The target was a cyclic nucleotide-binding domain-containing protein from Chloroflexota, possibly a single domain of it, with the sequence: MSNQVRVFESSTDGENIAAGHVIFSQGDHGDKMYAVQSGEVDILFNGKVVETVGEGGIFGEMAIIDEAPRSAGAVARTDCKIVPVDQKRFLYMVQNTPFFAISVMRVISQRVRKLDRLSYESEQK

The starting binder was an antibody Fv with the sequence: VH: QVQLVQSGAEVKKPGASVKVSCKASGYTFTSYAMHWVRQAPGQGLEWIGKIGTKDDDTHFNQKFEDRATLTVDRSTSTVYMELSSLRSEDTAVYYCAKLYYYEGSYWGQGTTVTVSS VL: DIQMTQSPSSLSASVGDRVTITCRTSGNIKNNLAWYQQKPGKAPKLLIYNAKTLADAVPSRFSGSGSGTDYTLTISSLQPEDFATYYCQHYYNYPFTFGGGTKVEIK

Predicted starting complex, target first:
């Protein structure tokens, strides 16, 4: 799957997250992104689920990229295992596993294309 | 429609074991853990533990860790809670529950377990 | 383990009263808090989750507030069907724990 970041599949520092757990809220300050080892995470904007991120996916990446408050919330839909990635670890991964950067950019690119498609469809109505 | 249907009431003697079943329907069974909660007569709610229905991962209230066993039969969408070495203090209503908010929090009807000589 | 201290343990109120119930936690639970209503002989019913989010089909007279370690359930105008026992519960980490309950009785 082109939207997967597989480098964390074997990570031993995954955190167990109970279903219903609020990982972060929209507007929070944060300094980590997360990779999903197992389970599903809902992404919420203004109280509405806008995406569900599954195994091999990432979320919260904007905290690494633009230092703004969280643009969305993240809540575990199922029991999950997630790997926290701060900026230092992100840069270490880019240095030592360059394809990791491509994998993250693919996820972001797919999200941009999805937003462009939805925006176009809304204007056609 | 989410539905959790539990096995019937049990009367046990001290030292025995009880096994309560909880059959789930109306949702993707393996996407959510099943929780067990009990309530002694006139008392508050007490969380016993949970089991992940996909991976059998368990967590327990320390109070029950040595006596409680949770198992899953995925083919029938059924979770079992077994409590061993029963005491009179274990007399309670036992609930299974899907404790989540997006699709609602759903509880079984409760199973009364009475432990008496 | 996170301890939940719920107060008061009971209260008497009249129809139309504003009722508040508090839940204090021994550690920051980051809004991973639910409020339940329970009537005698029935399973608990979810009222509020994520500290402030009203569950489906729950009347708007119920609201949740607070953050960190201090949380409040408010009933803005008590109705006859609201006489019940109320519980807070955290789901921040395992083990989950419940508050001791607040019994709301007719004055």

The site comprised strand residues E15, N16, I17, L44, V75 and A76, together with loop residues A18 to V22, S25, R77 and D79. Target residues carry no prefix, whereas H: and L: mark the binder's heavy and light chains, each numbered sequentially. All structures and outcomes were predicted rather than measured, and may not reflect real binding. Each variant was made from, and compared with, the best design so far, termed the baseline.

L:N32E replaced a CDR-L1 asparagine that lay against H21 and V22 and hydrogen-bonded to the V22 backbone. The resulting Fv was predicted to be a far looser binder than the baseline, and the edit was discarded. No reliable binding pose emerged. Glutamate is longer, charged and unable to donate a hydrogen bond, so it probably made a poor substitute for a compact amide held against the target's main chain.

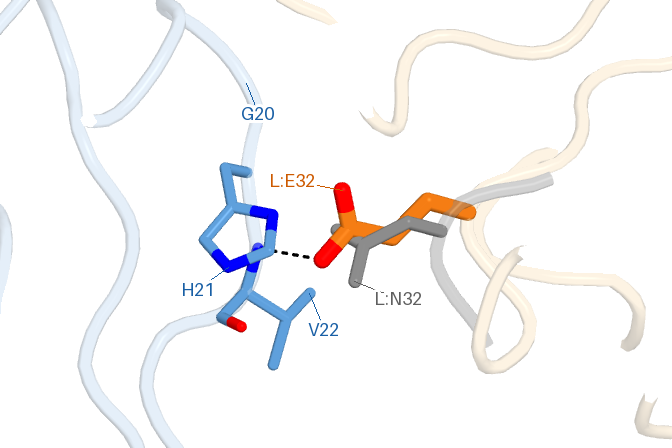
L:N32E beside G20, H21 and V22, with the old side chain in gray, the new one in orange and target residues in blue. Each close-up shows one of several predicted models, with close polar atoms joined by dashes; some don't hold up in repeat predictions, and the text doesn't count them.

H:Y100F removed the hydroxyl from a CDR-H3 tyrosine that rested on A19. The binder ended up with better predicted binding, and this variant became the baseline. The phenylalanine contacted G20 and R77 as well as A19. Elsewhere, L:Y92 gained a main-chain hydrogen bond with A18 and L:Y94 settled against D79, while H:Y101 left G20. Without a polar tip to accommodate, the ring may have seated more closely on the exposed surface of the small loop residues.

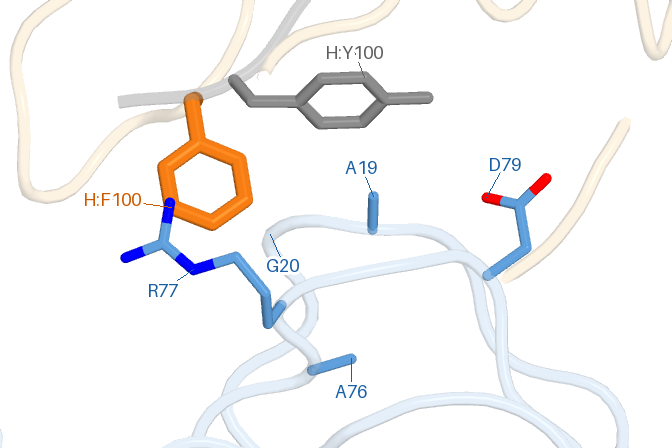
H:Y100F with target residues A19, G20, A76, R77 and D79.

L:N93T altered a CDR-L3 residue that only grazed N16 and A18. In predicted binding, the variant underperformed the baseline and was not kept. Threonine made the same marginal contacts, which left the decline unexplained, although its branched side chain may have suited the loop's conformation less well.

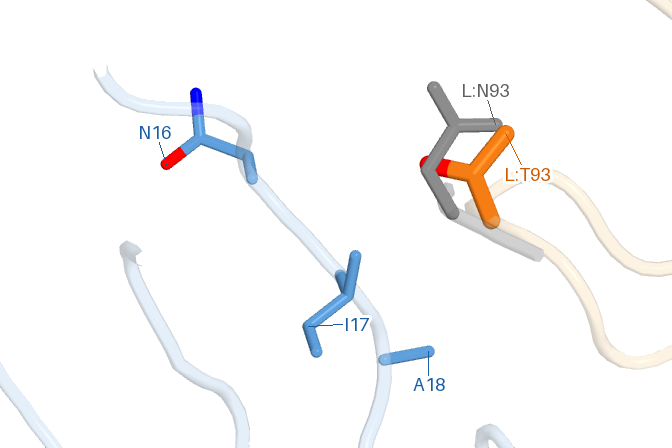
L:N93T with target residues N16, I17 and A18.

H:Y102M exchanged a CDR-H3 tyrosine that hydrogen-bonded to D42 and R77 and leaned on L44 and V75. The upshot was better predicted binding, and the edit was carried forward. Methionine gave up the hydrogen bonds but preserved the contact with L44 and V75. This suggested that the position mainly served to cover a hydrophobic patch on the strands, to which a flexible nonpolar chain could mould itself.

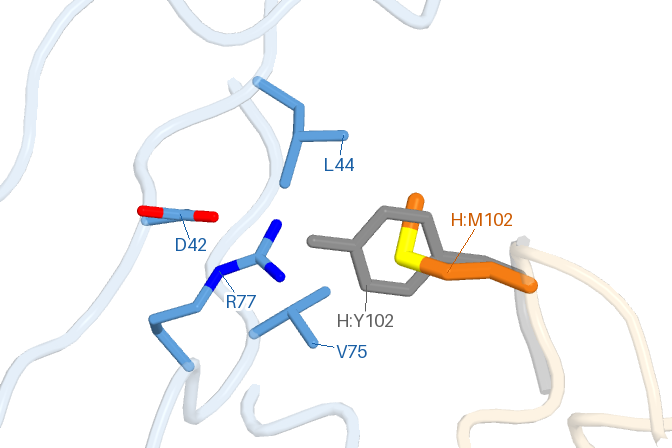
H:Y102M with target residues D42, L44, V75 and R77.

H:D56G removed a CDR-H2 side chain that had no persistent contact with the target. The result was predicted to be about as tight a binder as the baseline, which was therefore retained. Glycine made no lasting contact either, consistent with a position outside the interface.

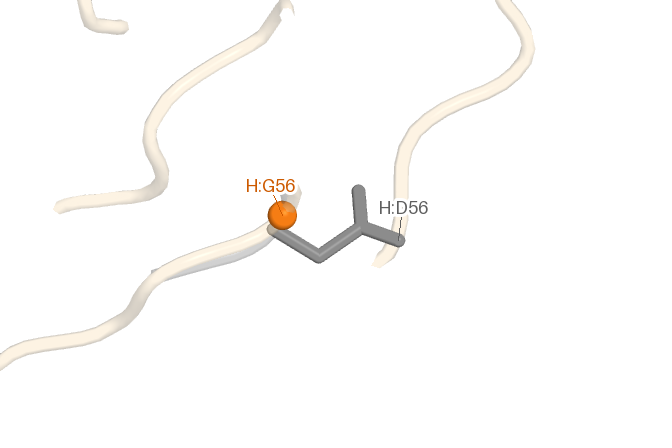
H:D56G, with no target residue near enough to be drawn.

H:F100G deleted the ring that lay across A19, G20 and R77. The binder ended up with far worse predicted binding, and the edit was rejected. Glycine scarcely reached A19, and the Fv shifted on the target. H:S31 came to lie on T78 and formed a main-chain hydrogen bond with D79, and H:Y32 moved onto A19. The H:K50 salt bridge to D79 and the L:N50 hydrogen bond to S25 were lost, as was the like-charge approach of H:D57 to D79. The ring thus appeared to help set the orientation of the whole binder.

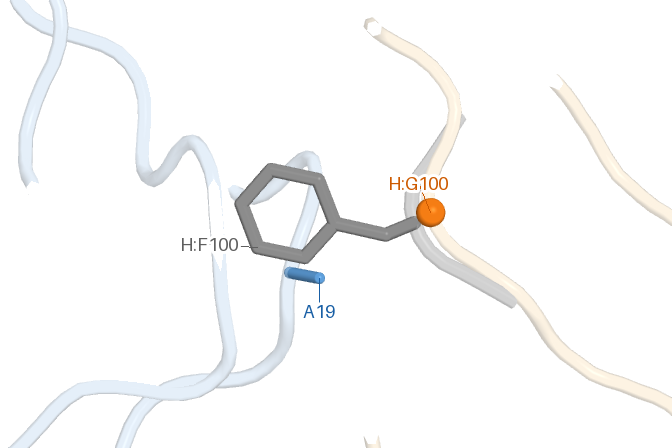
H:F100G near target residue A19, with the old binder superposed on the new pose.

L:Y92K changed a CDR-L3 tyrosine that packed against H21 while its main chain hydrogen-bonded to A18 and H21. The variant's computed binding fell short of the baseline, and it was set aside. Lysine maintained all these contacts, so they did not account for the difference. A flat aromatic ring may simply have offered the histidine a better surface than a mobile, charged chain.

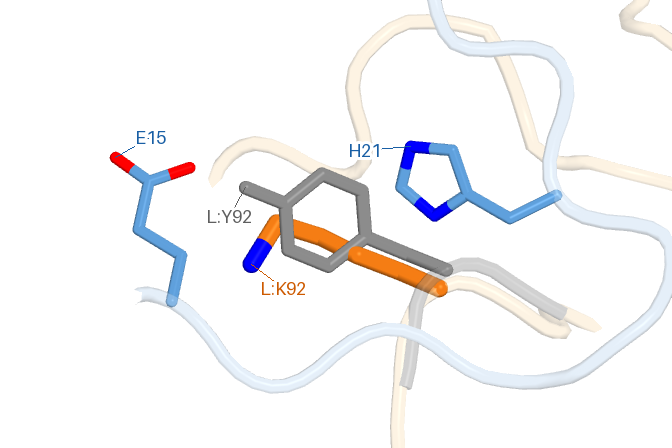
L:Y92K with target residues E15 and H21.

H:F100S put a small polar residue in place of the CDR-H3 ring covering A19, G20 and R77. The net effect was worse predicted binding, and the baseline stood. Serine only brushed A19, and the pose shifted as it had with glycine: H:S31 and H:Y32 engaged the target, while the H:K50–D79 and L:N50–S25 links broke. A short side chain presumably could not fill the space left by the ring.

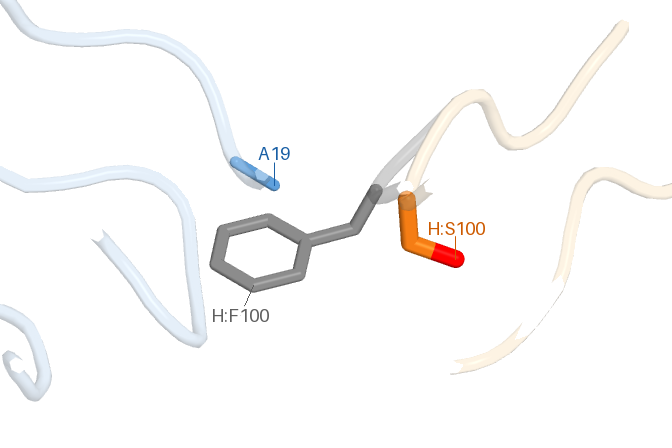
H:F100S near target residue A19, with the old binder overlaid on the new pose.

L:Y91L replaced the CDR-L3 tyrosine that sat against G20 and H21. The resulting Fv was expected to be a much looser binder than the baseline and was dropped. It could not be placed on the target with confidence. Because glycine leaves the backbone exposed, a planar ring can lie close against it, a fit that branched leucine probably could not reproduce.

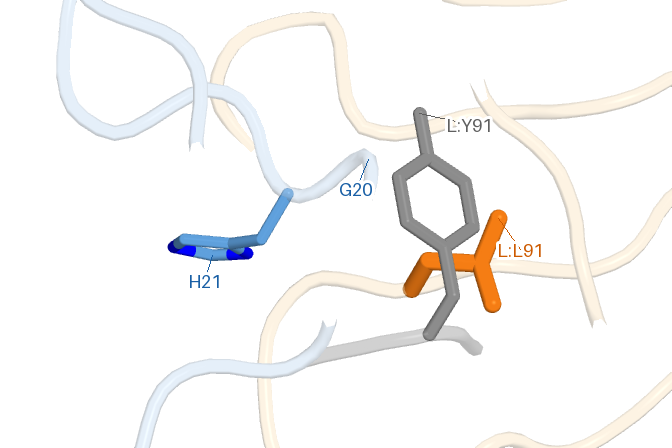
L:Y91L with target residues G20 and H21.

L:Y94F removed the hydroxyl from a CDR-L3 tyrosine that contacted A18 and D79 and hydrogen-bonded to the latter. The binder ended up far weaker in the prediction, and tyrosine was kept. No dependable pose was obtained. Since only the hydroxyl differed, its bond to D79 was probably important. The same substitution had helped at H:100, where the tyrosine had no hydrogen-bonding partner on the target.

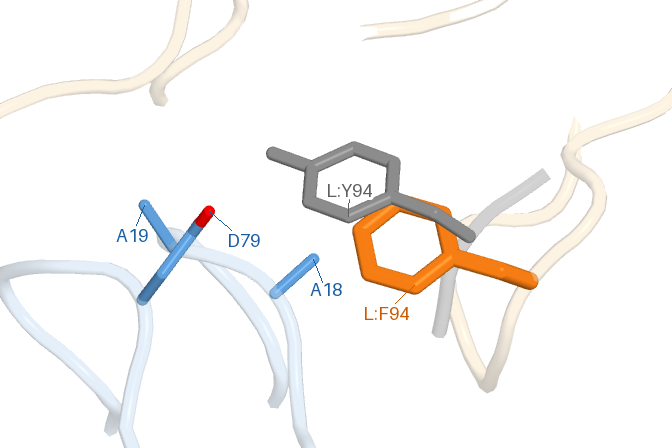
L:Y94F with target residues A18, A19 and D79.

H:Y101L altered a CDR-H3 residue that by then had no stable contact with the target. The variant's predicted binding outperformed the baseline, and it became the new baseline. Leucine made no stable contact either, so its own interactions with the target could not explain the gain. An indirect effect on the loop between H:F100 and H:M102 was one possibility.

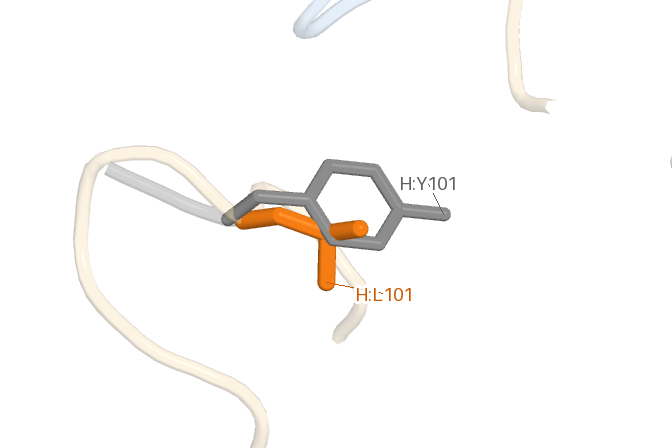
H:Y101L, with no target residue within drawing range.

H:F100S was then applied to the baseline containing H:L101, where the ring still covered A19, G20 and R77. The upshot was far worse predicted binding, and phenylalanine remained. Serine again made only glancing contact with A19, and the Fv moved to engage H:S31 and H:Y32. This cost the salt bridges from H:K50 to D79 and from L:K30 to E15. The apparent need for bulk at H:100 therefore persisted beside a different neighbour.

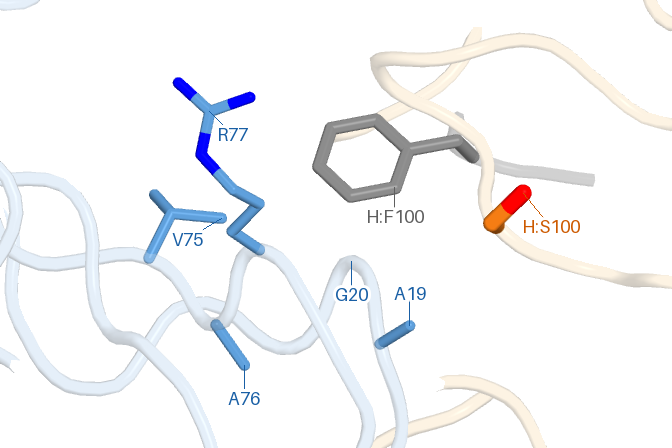
H:F100S with target residues A19, G20, V75, A76 and R77.

L:Y92L replaced a CDR-L3 tyrosine that now hydrogen-bonded to E15, in addition to packing on H21 and making main-chain bonds to A18 and H21. The result was modelled as a far looser binder than the baseline and was not adopted. Leucine lost the bond to E15 but kept the other contacts. That loss may have contributed, but lysine had also fared worse before this bond appeared, suggesting that the ring itself mattered.

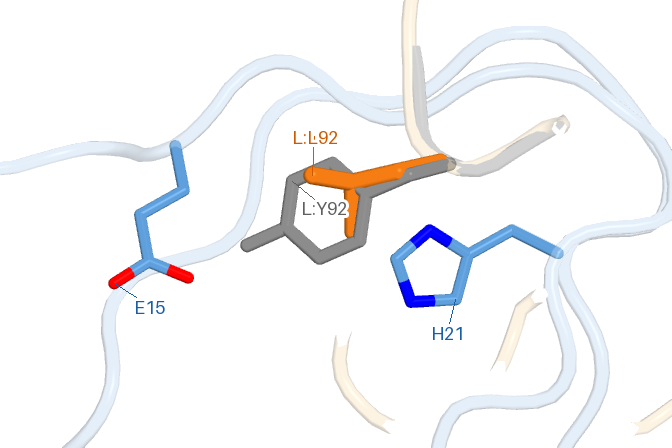
L:Y92L with target residues E15 and H21.

L:N32Y enlarged the CDR-L1 asparagine, which at this stage lay against H21 and hydrogen-bonded to both H21 and the V22 backbone. The binder ended up with much worse predicted binding, and the edit was discarded. Tyrosine retained the H21 packing and the V22 bond but lost the hydrogen bond to H21. The L:K30–E15, L:N50–S25 and L:Y91–G20 contacts also disappeared, while H:Y32 gained contact with R77, H:F100 reached V75, and the L:Y91 backbone bonded to H21. Like glutamate, tyrosine was probably too large for this position.

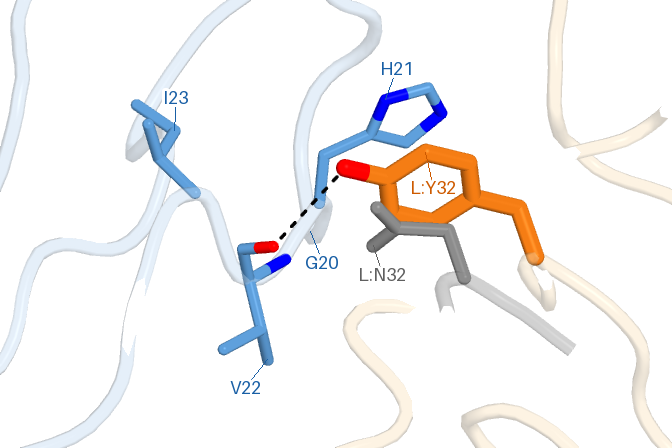
L:N32Y with target residues G20, H21, V22 and I23.

The best design overall, H:Y100F+H:Y101L+H:Y102M, had a confidently modelled interface and was predicted to bind far better than the starting Fv. Its sequence was: VH: QVQLVQSGAEVKKPGASVKVSCKASGYTFTSYAMHWVRQAPGQGLEWIGKIGTKDDDTHFNQKFEDRATLTVDRSTSTVYMELSSLRSEDTAVYYCAKLFLMEGSYWGQGTTVTVSS VL: DIQMTQSPSSLSASVGDRVTITCRTSGNIKNNLAWYQQKPGKAPKLLIYNAKTLADAVPSRFSGSGSGTDYTLTISSLQPEDFATYYCQHYYNYPFTFGGGTKVEIK

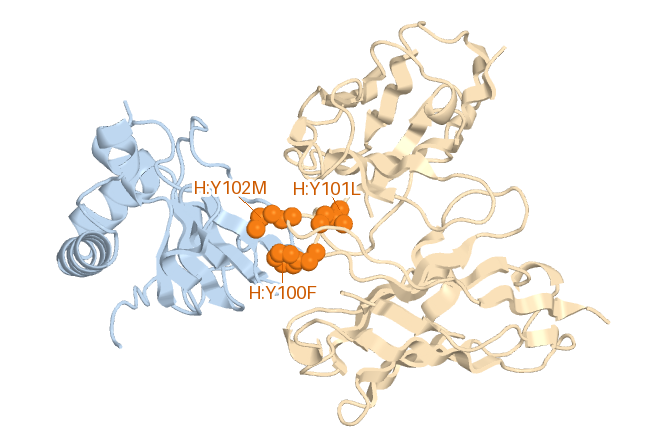
The final complex, with the target in pale blue, the binder in pale orange and side chains differing from the start as orange spheres.

Taken together, the predictions favored a binder that enclosed the A18–V22 loop with aromatic rings: phenylalanine at H:100 over A19, G20 and R77, and tyrosines at L:91 and L:92 around H21. They also favored precise polar partners, namely a compact asparagine at L:32 for H21 and the V22 backbone, and a tyrosine hydroxyl at L:94 for D79. Nonpolar methionine was preferred at H:102 over L44 and V75, and, for less clear reasons, leucine at H:101 and asparagine at L:93. Salt bridges from H:K50 to D79, H:E103 to R77 and L:K30 to E15 completed the modelled interface, although these residues were never edited. The predictions argued against small residues at H:100, non-aromatic replacements at L:91 or L:92, larger or acidic side chains at L:32, and removal of the L:94 hydroxyl.